User: The target is a DUF302 domain-containing protein from Roseobacteraceae.

Target sequence, whose residues take no prefix: AGATVFARVDHGAGAEGAGLELGPSQLLIFGNPKLGTPAMQANPLAGLFLPLKVLVYEDAGGQVWLAYEAPEETLDDLDGIDDDADYVARMTGALRKLTQAAAGG

Starting antibody Fv, numbered sequentially along the heavy (H:) and light (L:) chains: VH: EVQLVQSGAEVKEPGSSVKVSCKASGGSLYGFAVSWVRQAPGQGLEWMGVIIPSLGILNYAQKFQGRVTITADESTTTVYMELSSLRSDDTALYYCARQPPSPHIVLIPIGGPPPWGQGTLVTVSS VL: AIRMTQSPSSLSASVGDRVTITCRASQSVRYNLNWYQQKPGKAPKVLIYGADYLASGVPSRFSGSGSGTDFTLTISRLQPEDFATYYCQQLRTYPYSFGGGTKVEIK

Co-folded model of the target and the binder:
Amino acid sequence: AGATVFARVDHGAGAEGAGLELGPSQLLIFGNPKLGTPAMQANPLAGLFLPLKVLVYEDAGGQVWLAYEAPEETLDDLDGIDDDADYVARMTGALRKLTQAAAGG
Amino acid sequence: EVQLVQSGAEVKEPGSSVKVSCKASGGSLYGFAVSWVRQAPGQGLEWMGVIIPSLGILNYAQKFQGRVTITADESTTTVYMELSSLRSDDTALYYCARQPPSPHIVLIPIGGPPPWGQGTLVTVSS
Amino acid sequence: AIRMTQSPSSLSASVGDRVTITCRASQSVRYNLNWYQQKPGKAPKVLIYGADYLASGVPSRFSGSGSGTDFTLTISRLQPEDFATYYCQQLRTYPYSFGGGTKVEIK
Repeated sequence: AGATVFARVDHGAGAEGAGLELGPSQLLIFGNPKLGTPAMQANPLAGLFLPLKVLVYEDAGGQVWLAYEAPEETLDDLDGIDDDADYVARMTGALRKLTQAAAGG
Repeated sequence: EVQLVQSGAEVKEPGSSVKVSCKASGGSLYGFAVSWVRQAPGQGLEWMGVIIPSLGILNYAQKFQGRVTITADESTTTVYMELSSLRSDDTALYYCARQPPSPHIVLIPIGGPPPWGQGTLVTVSS
Repeated sequence: AIRMTQSPSSLSASVGDRVTITCRASQSVRYNLNWYQQKPGKAPKVLIYGADYLASGVPSRFSGSGSGTDFTLTISRLQPEDFATYYCQQLRTYPYSFGGGTKVEIK
């Protein structure tokens, strides 16, 4: 699919290193320049919201969650980007496919 | 695991009020929306309103505006719904449901209990 | 308020049938739509959230599709335990309105 994992941030390890308490929390950062570049060409502020990110965390009650920002919501506020743009649709599809596979469904 | 546990069934007289509780067991309500939904006998589901305690957000369906009050006590992880000026057509099962706080964030649970309370039957005698 | 039109209001089907239920919103709700199953005397159970995410513990014969205004719940091979009433709900704009329900009955 052309997606590249850019980083994995372990917030739990970061908190431990600072001597602070935090439940499990990991952020996966990934992208595809073929999708992100057209967004940033349309409005350079799109770079604040890219690359795409998925958070995996455990809440106080032990429930594990996958969380991400919907691209059609976050990018729609930027001049020059429509929520129905091809690259927005492809970003949305990539996130949904990844998280559906991760959730086992 | 988080469960939403509601208070027990109530029988009320017309013109009175009822206050139903919804307690999060084994977790927190902070950062979530809690909706109230009712279902009259033989009828469909009807959304009544929502509270998001962390954001100070409260919204009621127009049909219930002026009669419903939704509150939260974060120290006990409990949300309450109070419906006043009860009528016989308020006889229904009342449910609480935990929902994501915003359409901007997609939240996907991995395993876990249903997000709805078990329901509270309120019967308004005629 | 966003009106949710659910079709059909009832249907009769046999075990093994493929069943489709539709839900149409009066304006776009993007992907903010859930599907629920409810059996008599029970609380609603989430089947599908966010249009096409299968809830944990729900059999894979259930699937959701659609976005914007038109949504479909599909049961690929109906089982005896699937005879129930099904509801859609939009979660984009208050009030978070429900469809009118679809009762699935044994033929």

Expert: All structures and binding outcomes here are computed predictions, not measurements.

User: Is L:R30→N an upgrade over the starting design for binding?

Expert: Yes, it is a predicted upgrade. In CDR-L1, arginine forms salt bridges with E73, D76 and D83. Asparagine gives these up, stays against E72 and hydrogen-bonds to E73. Meanwhile, L:N32 gains a hydrogen bond to E73, and H:H104 reaches T74 and D77. The smaller residue may let its neighbours settle onto this acidic patch. The swap carries forward.

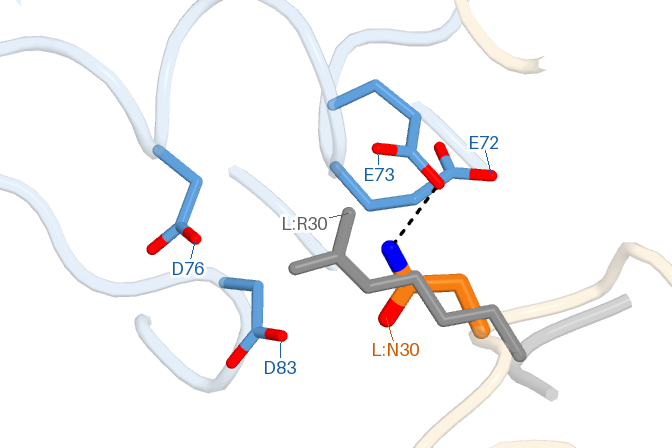
L:R30→N beside E72, E73, D76 and D83, with the old side chain gray, the new one orange and target residues blue. These views use one predicted model apiece and draw its polar contacts as dashes; the text follows the consensus of the predictions, so the two can differ.

User: True or false: the H:L107→F variant and the best design so far bind about equally.

Expert: True, as modelled. Both side chains at this CDR-H3 position rest against W65 and A67. The ring finds no new partner, although H:I105 now meets E69. Leucine stays.

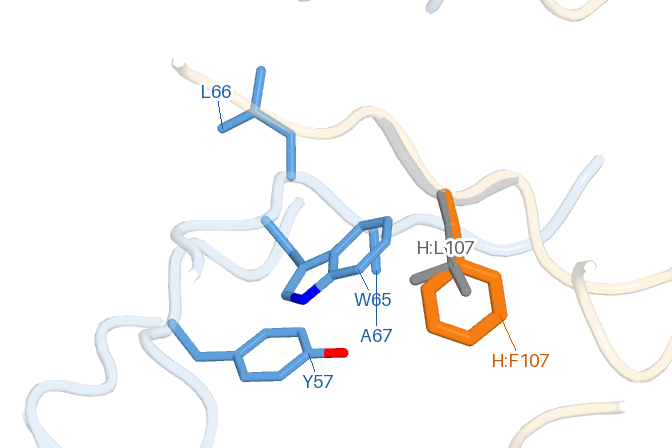
H:L107→F with Y57, W65, L66 and A67.

User: What does L:Y53→E do to complex formation?

Expert: It is predicted to disfavour it strongly. This CDR-L2 tyrosine hydrogen-bonds to Y68 and T99 and lies along helix residues R96, T99 and Q100. Glutamate makes a salt bridge with R96 and still touches Q100, but loses Y68 and T99, while CDR-H3 sheds contacts with L66 and Q63. A charge pair apparently cannot replace the ring and hydroxyl.

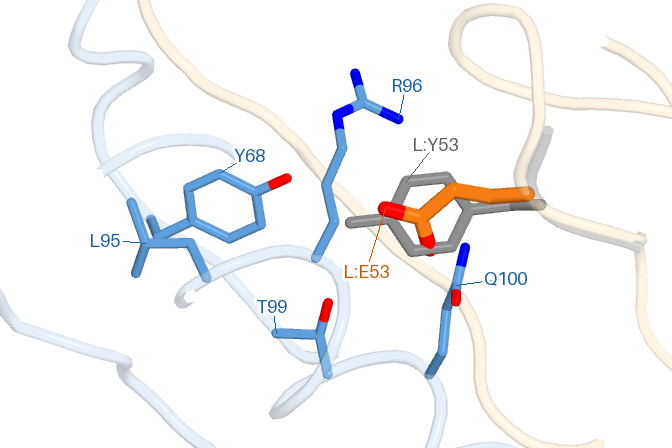
L:Y53→E with Y68, R96, T99 and Q100.

User: How does H:P109→I + L:Y31→H fare against the best design so far?

Expert: About equally, in the prediction. Isoleucine keeps proline's contact with W65 and adds Q63. Histidine stays against R96 but trades T92 for hydrogen bonds to E72, and L:Y53 no longer presses against T99. Gains and losses may cancel, and neither swap is kept.

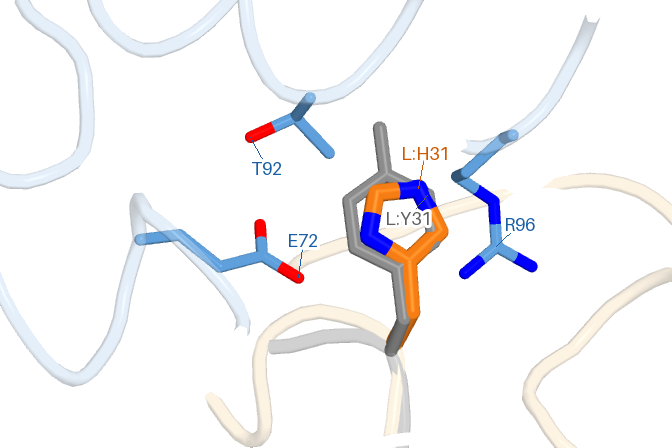
L:Y31→H with E72, T92 and R96.

User: Does L:Y31→Q + L:Y53→P strengthen the binder's hold?

Expert: No, predicted binding gets much weaker. Glutamine replaces the ring's contacts at T92 and R96 with hydrogen bonds to E72 and R96. Proline touches only R96, losing Y68, T99 and Q100, and CDR-H3 also loses contacts. Removing L:Y53 is a likely cause, given the glutamate result, but this variant cannot separate the swaps.

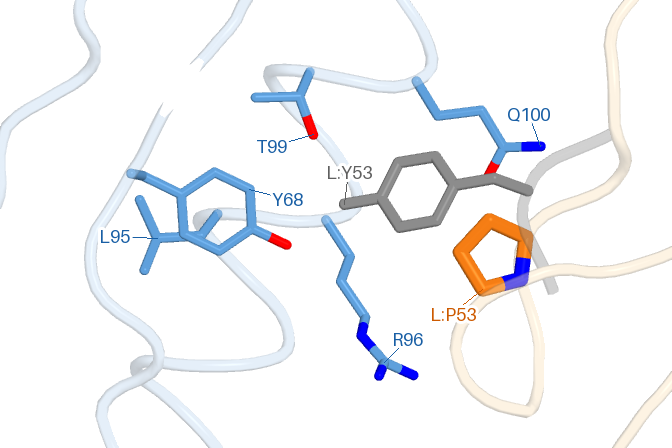
L:Y53→P with Y68, R96, T99 and Q100.

User: Is H:H104→Q an upgrade over the best design so far?

Expert: No, it is a predicted sideways move. Glutamine reproduces histidine's backbone pairing with A70, its contacts with E73 and T74, and its hydrogen bond to D77. The ring seems dispensable when another polar group reaches D77. Histidine stays.

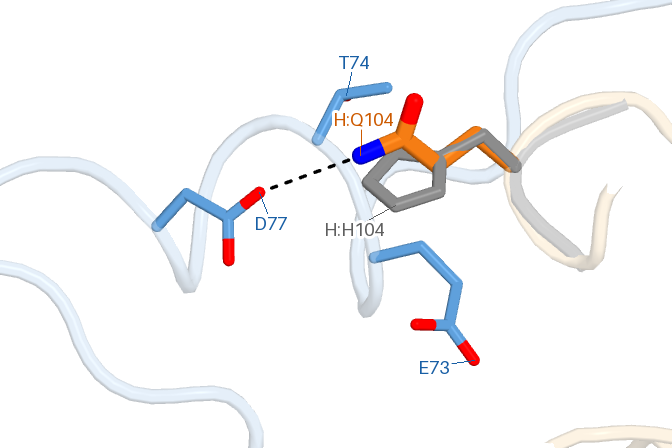
H:H104→Q with E73, T74 and D77.

User: The L:N32→S + L:A51→V variant binds about as well as the best design so far. True or false?

Expert: True, according to the predictions. Serine loses asparagine's hydrogen bond to E73, and valine, like alanine, only grazes R96. That bond may matter little because other binder residues also engage E73. Neither swap carries forward.

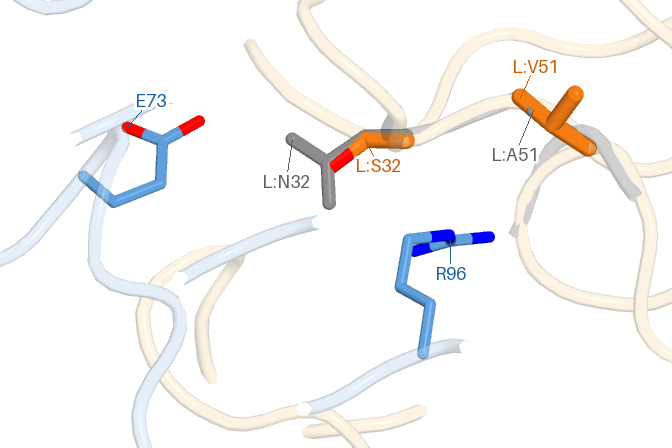
L:N32→S + L:A51→V with E73 and R96.

User: Predict the effect of H:G27→I + L:D52→Y on complex formation.

Expert: Complex formation is predicted to be disfavoured. H:G27 in CDR-H1 only brushes G61, and isoleucine finds no lasting contact. L:D52 has a salt bridge to R96 and hydrogen bonds to Q100, whereas tyrosine merely leans on R96. The backbone bond from L:G50 to R96 also disappears. Losing this polar network is the likelier cause, though it is not tested alone.

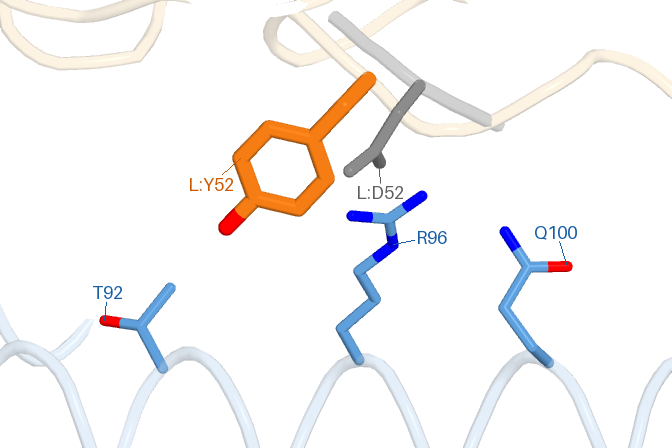
L:D52→Y with T92, R96 and Q100.

User: Briefly, how does H:L107→Y compare with the best design so far?

Expert: It is expected to fare about equally. Tyrosine keeps W65 but loses A67, while H:I105 picks up Y68 and E69. Again, a larger side chain brings no clear benefit, and leucine stays.

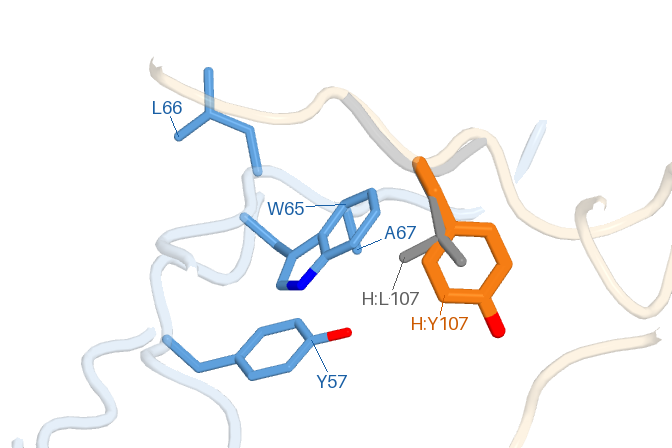
H:L107→Y with Y57, W65, L66 and A67.

User: Does H:I108→V + H:P114→F tighten the hold on the target?

Expert: Yes, it strengthens predicted binding. Valine keeps the backbone pairing and side-chain contact with strand residue L66 but no longer reaches T99. Neither proline nor phenylalanine at H:114 touches the target consistently, and H:G111 loses its backbone bond to Q63. The contacts do not explain the gain, and neither swap can take sole credit. Both carry forward alongside L:R30→N.

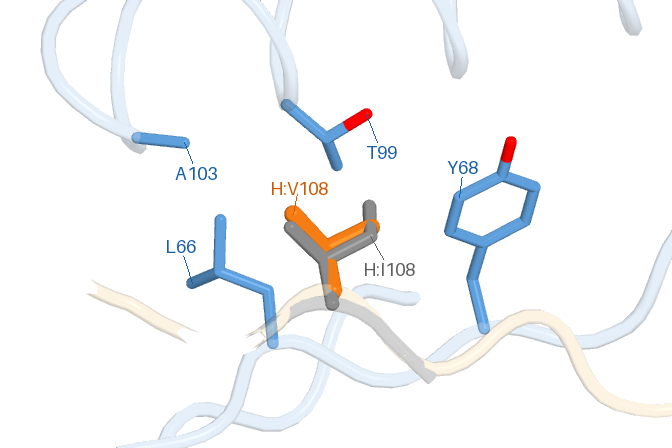
H:I108→V with L66, Y68, T99 and A103.

User: Is H:L107→T + L:Y53→L an upgrade over the best design so far?

Expert: No, it is a large predicted downgrade. Threonine keeps W65 but loses A67. Leucine at L:53 touches R96 and Q100 but cannot make tyrosine's hydrogen bonds to Y68 and T99. L:D52 also lets go of Q100, and H:V108 loses its side-chain contact with L66. Hydrophobic bulk alone seems insufficient at L:53, although threonine may share the blame.

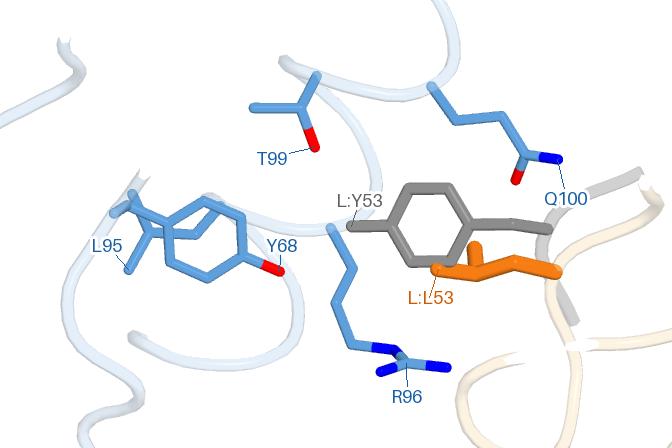
L:Y53→L with Y68, R96, T99 and Q100.

User: True or false: H:I105→G leaves binding about level with the best design so far.

Expert: False; the variant is predicted to bind far worse. Both residues only skim Y68, but with glycine, H:H104 loses its backbone pairing with A70, and both it and H:P103 come away from E73. New heavy-chain contacts with A60, Q63 and W65 do not compensate. Isoleucine may support a loop shape that flexible glycine cannot hold.

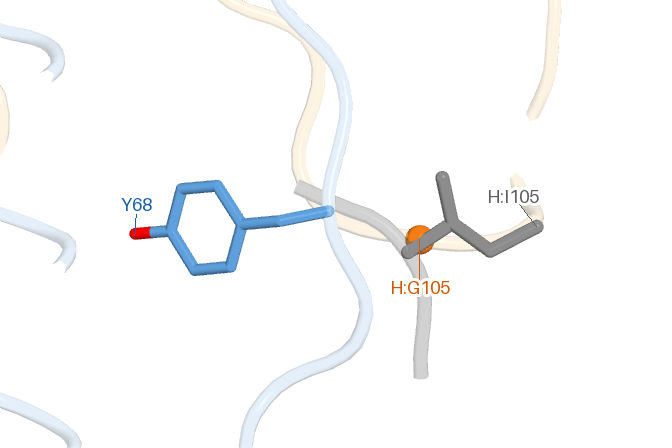
H:I105→G with Y68.

User: How does H:H104→K + H:P109→Y affect complex formation?

Expert: It is strongly disfavoured in the prediction. Lysine keeps A70, E73 and T74 and turns the hydrogen bond with D77 into a salt bridge. Tyrosine keeps W65 and hydrogen-bonds to Q63, while H:I110 loses its backbone bond to Q63. These modest changes do not readily explain so large a drop, and neither swap is isolated.

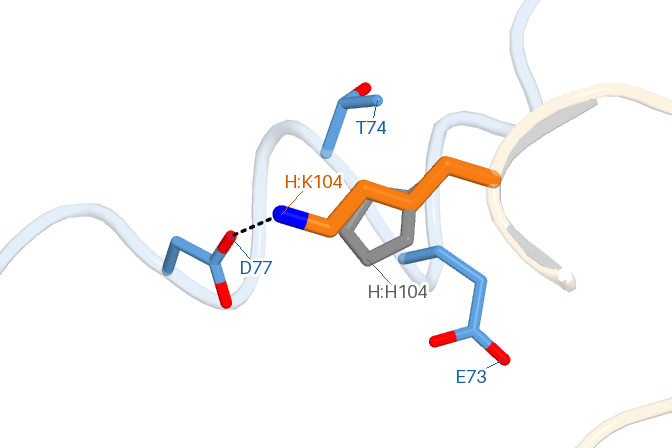
H:H104→K with E73, T74 and D77.

User: How does H:V106→H fare compared with the best design so far?

Expert: It fares worse, as modelled. Histidine retains valine's backbone pairing and contact with Y68, adds a hydrogen bond to it and touches A70. No lost contact accounts for the result. Perhaps a larger, polar ring costs more to bury against this strand than its new bond repays.

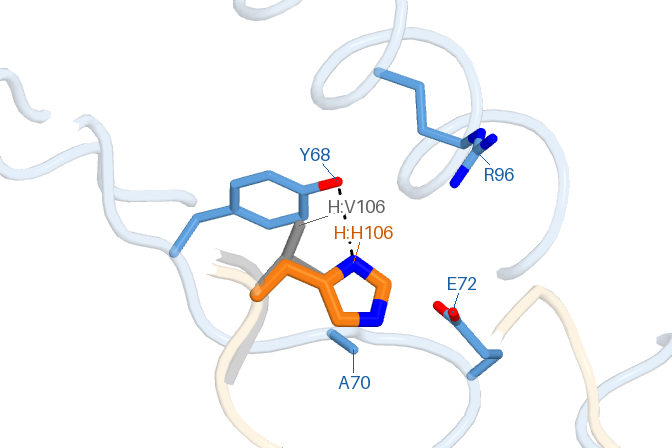
H:V106→H with Y68, A70, E72 and R96.

User: Does L:Y31→W strengthen the binder's grip?

Expert: No, predicted binding stays roughly where it is. Tryptophan covers T92 and R96 as tyrosine does and extends to E72, while H:I110 loses touch with A103. There seems to be room for the larger ring but no net reward, so tyrosine stays.

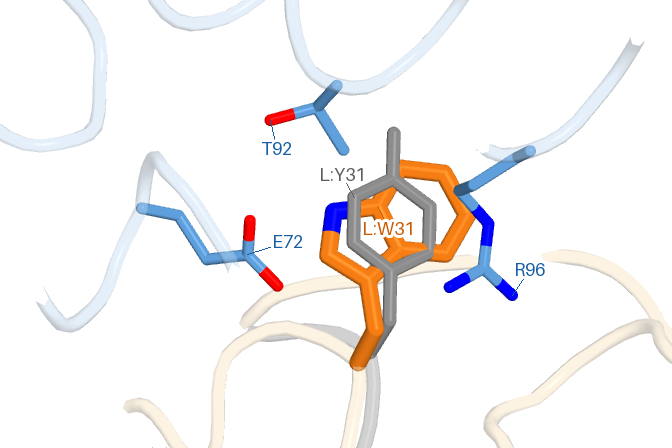
L:Y31→W with E72, T92 and R96.

User: Is H:H104→Y an upgrade for binding?

Expert: No, the computed result is a sideways move. Tyrosine preserves histidine's contacts with A70, E73 and T74, and rests against D77 as well as hydrogen-bonding to it. H:P103 loses E73. Like glutamine, this neutral hydrogen-bond donor appears to do the same job, and it is not kept.

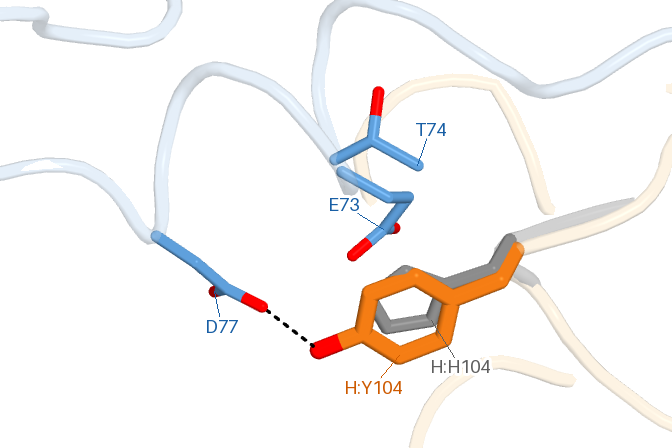
H:H104→Y with E73, T74 and D77.

User: The H:P103→R + H:I105→S variant and the best design so far bind about equally. True or false?

Expert: False; its predicted binding is worse. Arginine adds a salt bridge to proline's contact with E73, serine remains as marginal to Y68 as isoleucine, and H:V106 gains A70. The contacts alone do not explain the decline. Replacing a rigid proline and a branched isoleucine may loosen the loop, which would fit the glycine result at H:105.

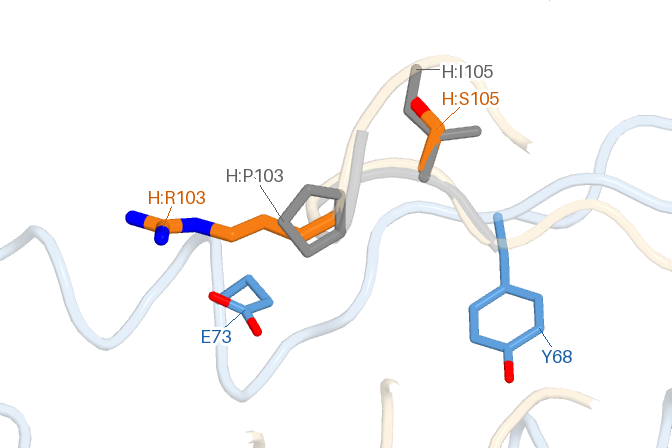
H:P103→R + H:I105→S with Y68 and E73.

User: What is the outcome of H:F32→L + H:L107→V for complex formation?

Expert: It is predicted to be essentially unaffected. Both smaller side chains still meet W65. Valine loses A67, while H:F114 now reaches W65. This tryptophan seems to accept various hydrophobic partners. Neither swap is kept.

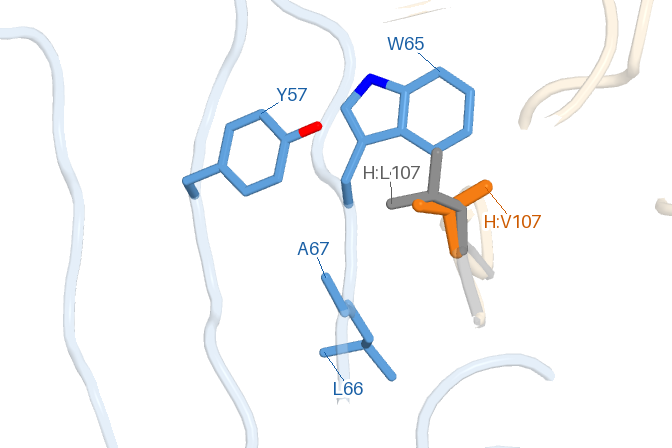
H:L107→V with Y57, W65, L66 and A67.

User: Which design is best overall?

Expert: The one carrying L:R30→N + H:I108→V + H:P114→F. It is predicted to bind far better than the start, and its interface is modelled with confidence.

Its sequence is: VH: EVQLVQSGAEVKEPGSSVKVSCKASGGSLYGFAVSWVRQAPGQGLEWMGVIIPSLGILNYAQKFQGRVTITADESTTTVYMELSSLRSDDTALYYCARQPPSPHIVLVPIGGPFPWGQGTLVTVSS VL: AIRMTQSPSSLSASVGDRVTITCRASQSVNYNLNWYQQKPGKAPKVLIYGADYLASGVPSRFSGSGSGTDFTLTISRLQPEDFATYYCQQLRTYPYSFGGGTKVEIK

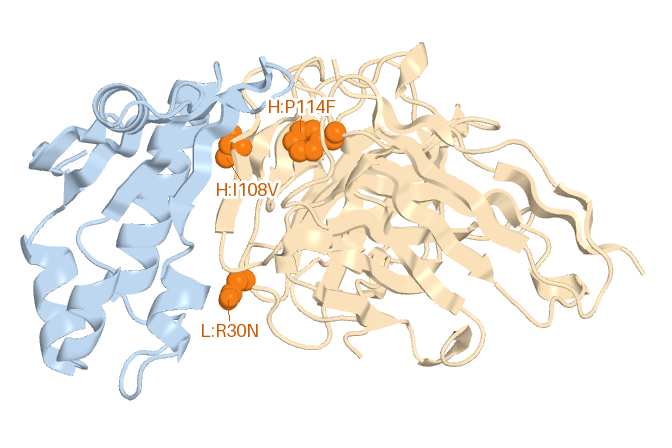
The whole final complex, with the target pale blue, the binder pale orange and the side chains that differ from the start as orange spheres.

User: What does this target want from a binder?

Expert: The predictions favour a CDR-H3 whose backbone pairs with A70, Y68, L66 and V64 through H:104, H:106, H:108 and H:110. Branched hydrophobic residues suit the last three positions, with valine at H:108 favoured in combination with H:F114. H:104 accepts histidine, glutamine or tyrosine as a partner for D77. Around W65, H:32, H:107 and H:109 supply hydrophobic contact, and H:107 tolerates several sizes.

On the helix bearing R96, T99 and Q100, they favour tyrosine at L:53, aspartate at L:52 and an aromatic ring at L:31. Beside E72 and E73, asparagine is preferred to arginine at L:30.

They argue against replacing L:Y53, since every variant lacking it fares far worse, and against glycine at H:105 or histidine at H:106. Serine at H:105, tyrosine at L:52 and H:H104→K + H:P109→Y are also suspect, though seen only in paired swaps. Extra salt bridges are no guarantee of better predicted binding here; preserving the loop's shape and its existing hydrogen bonds appears to matter more.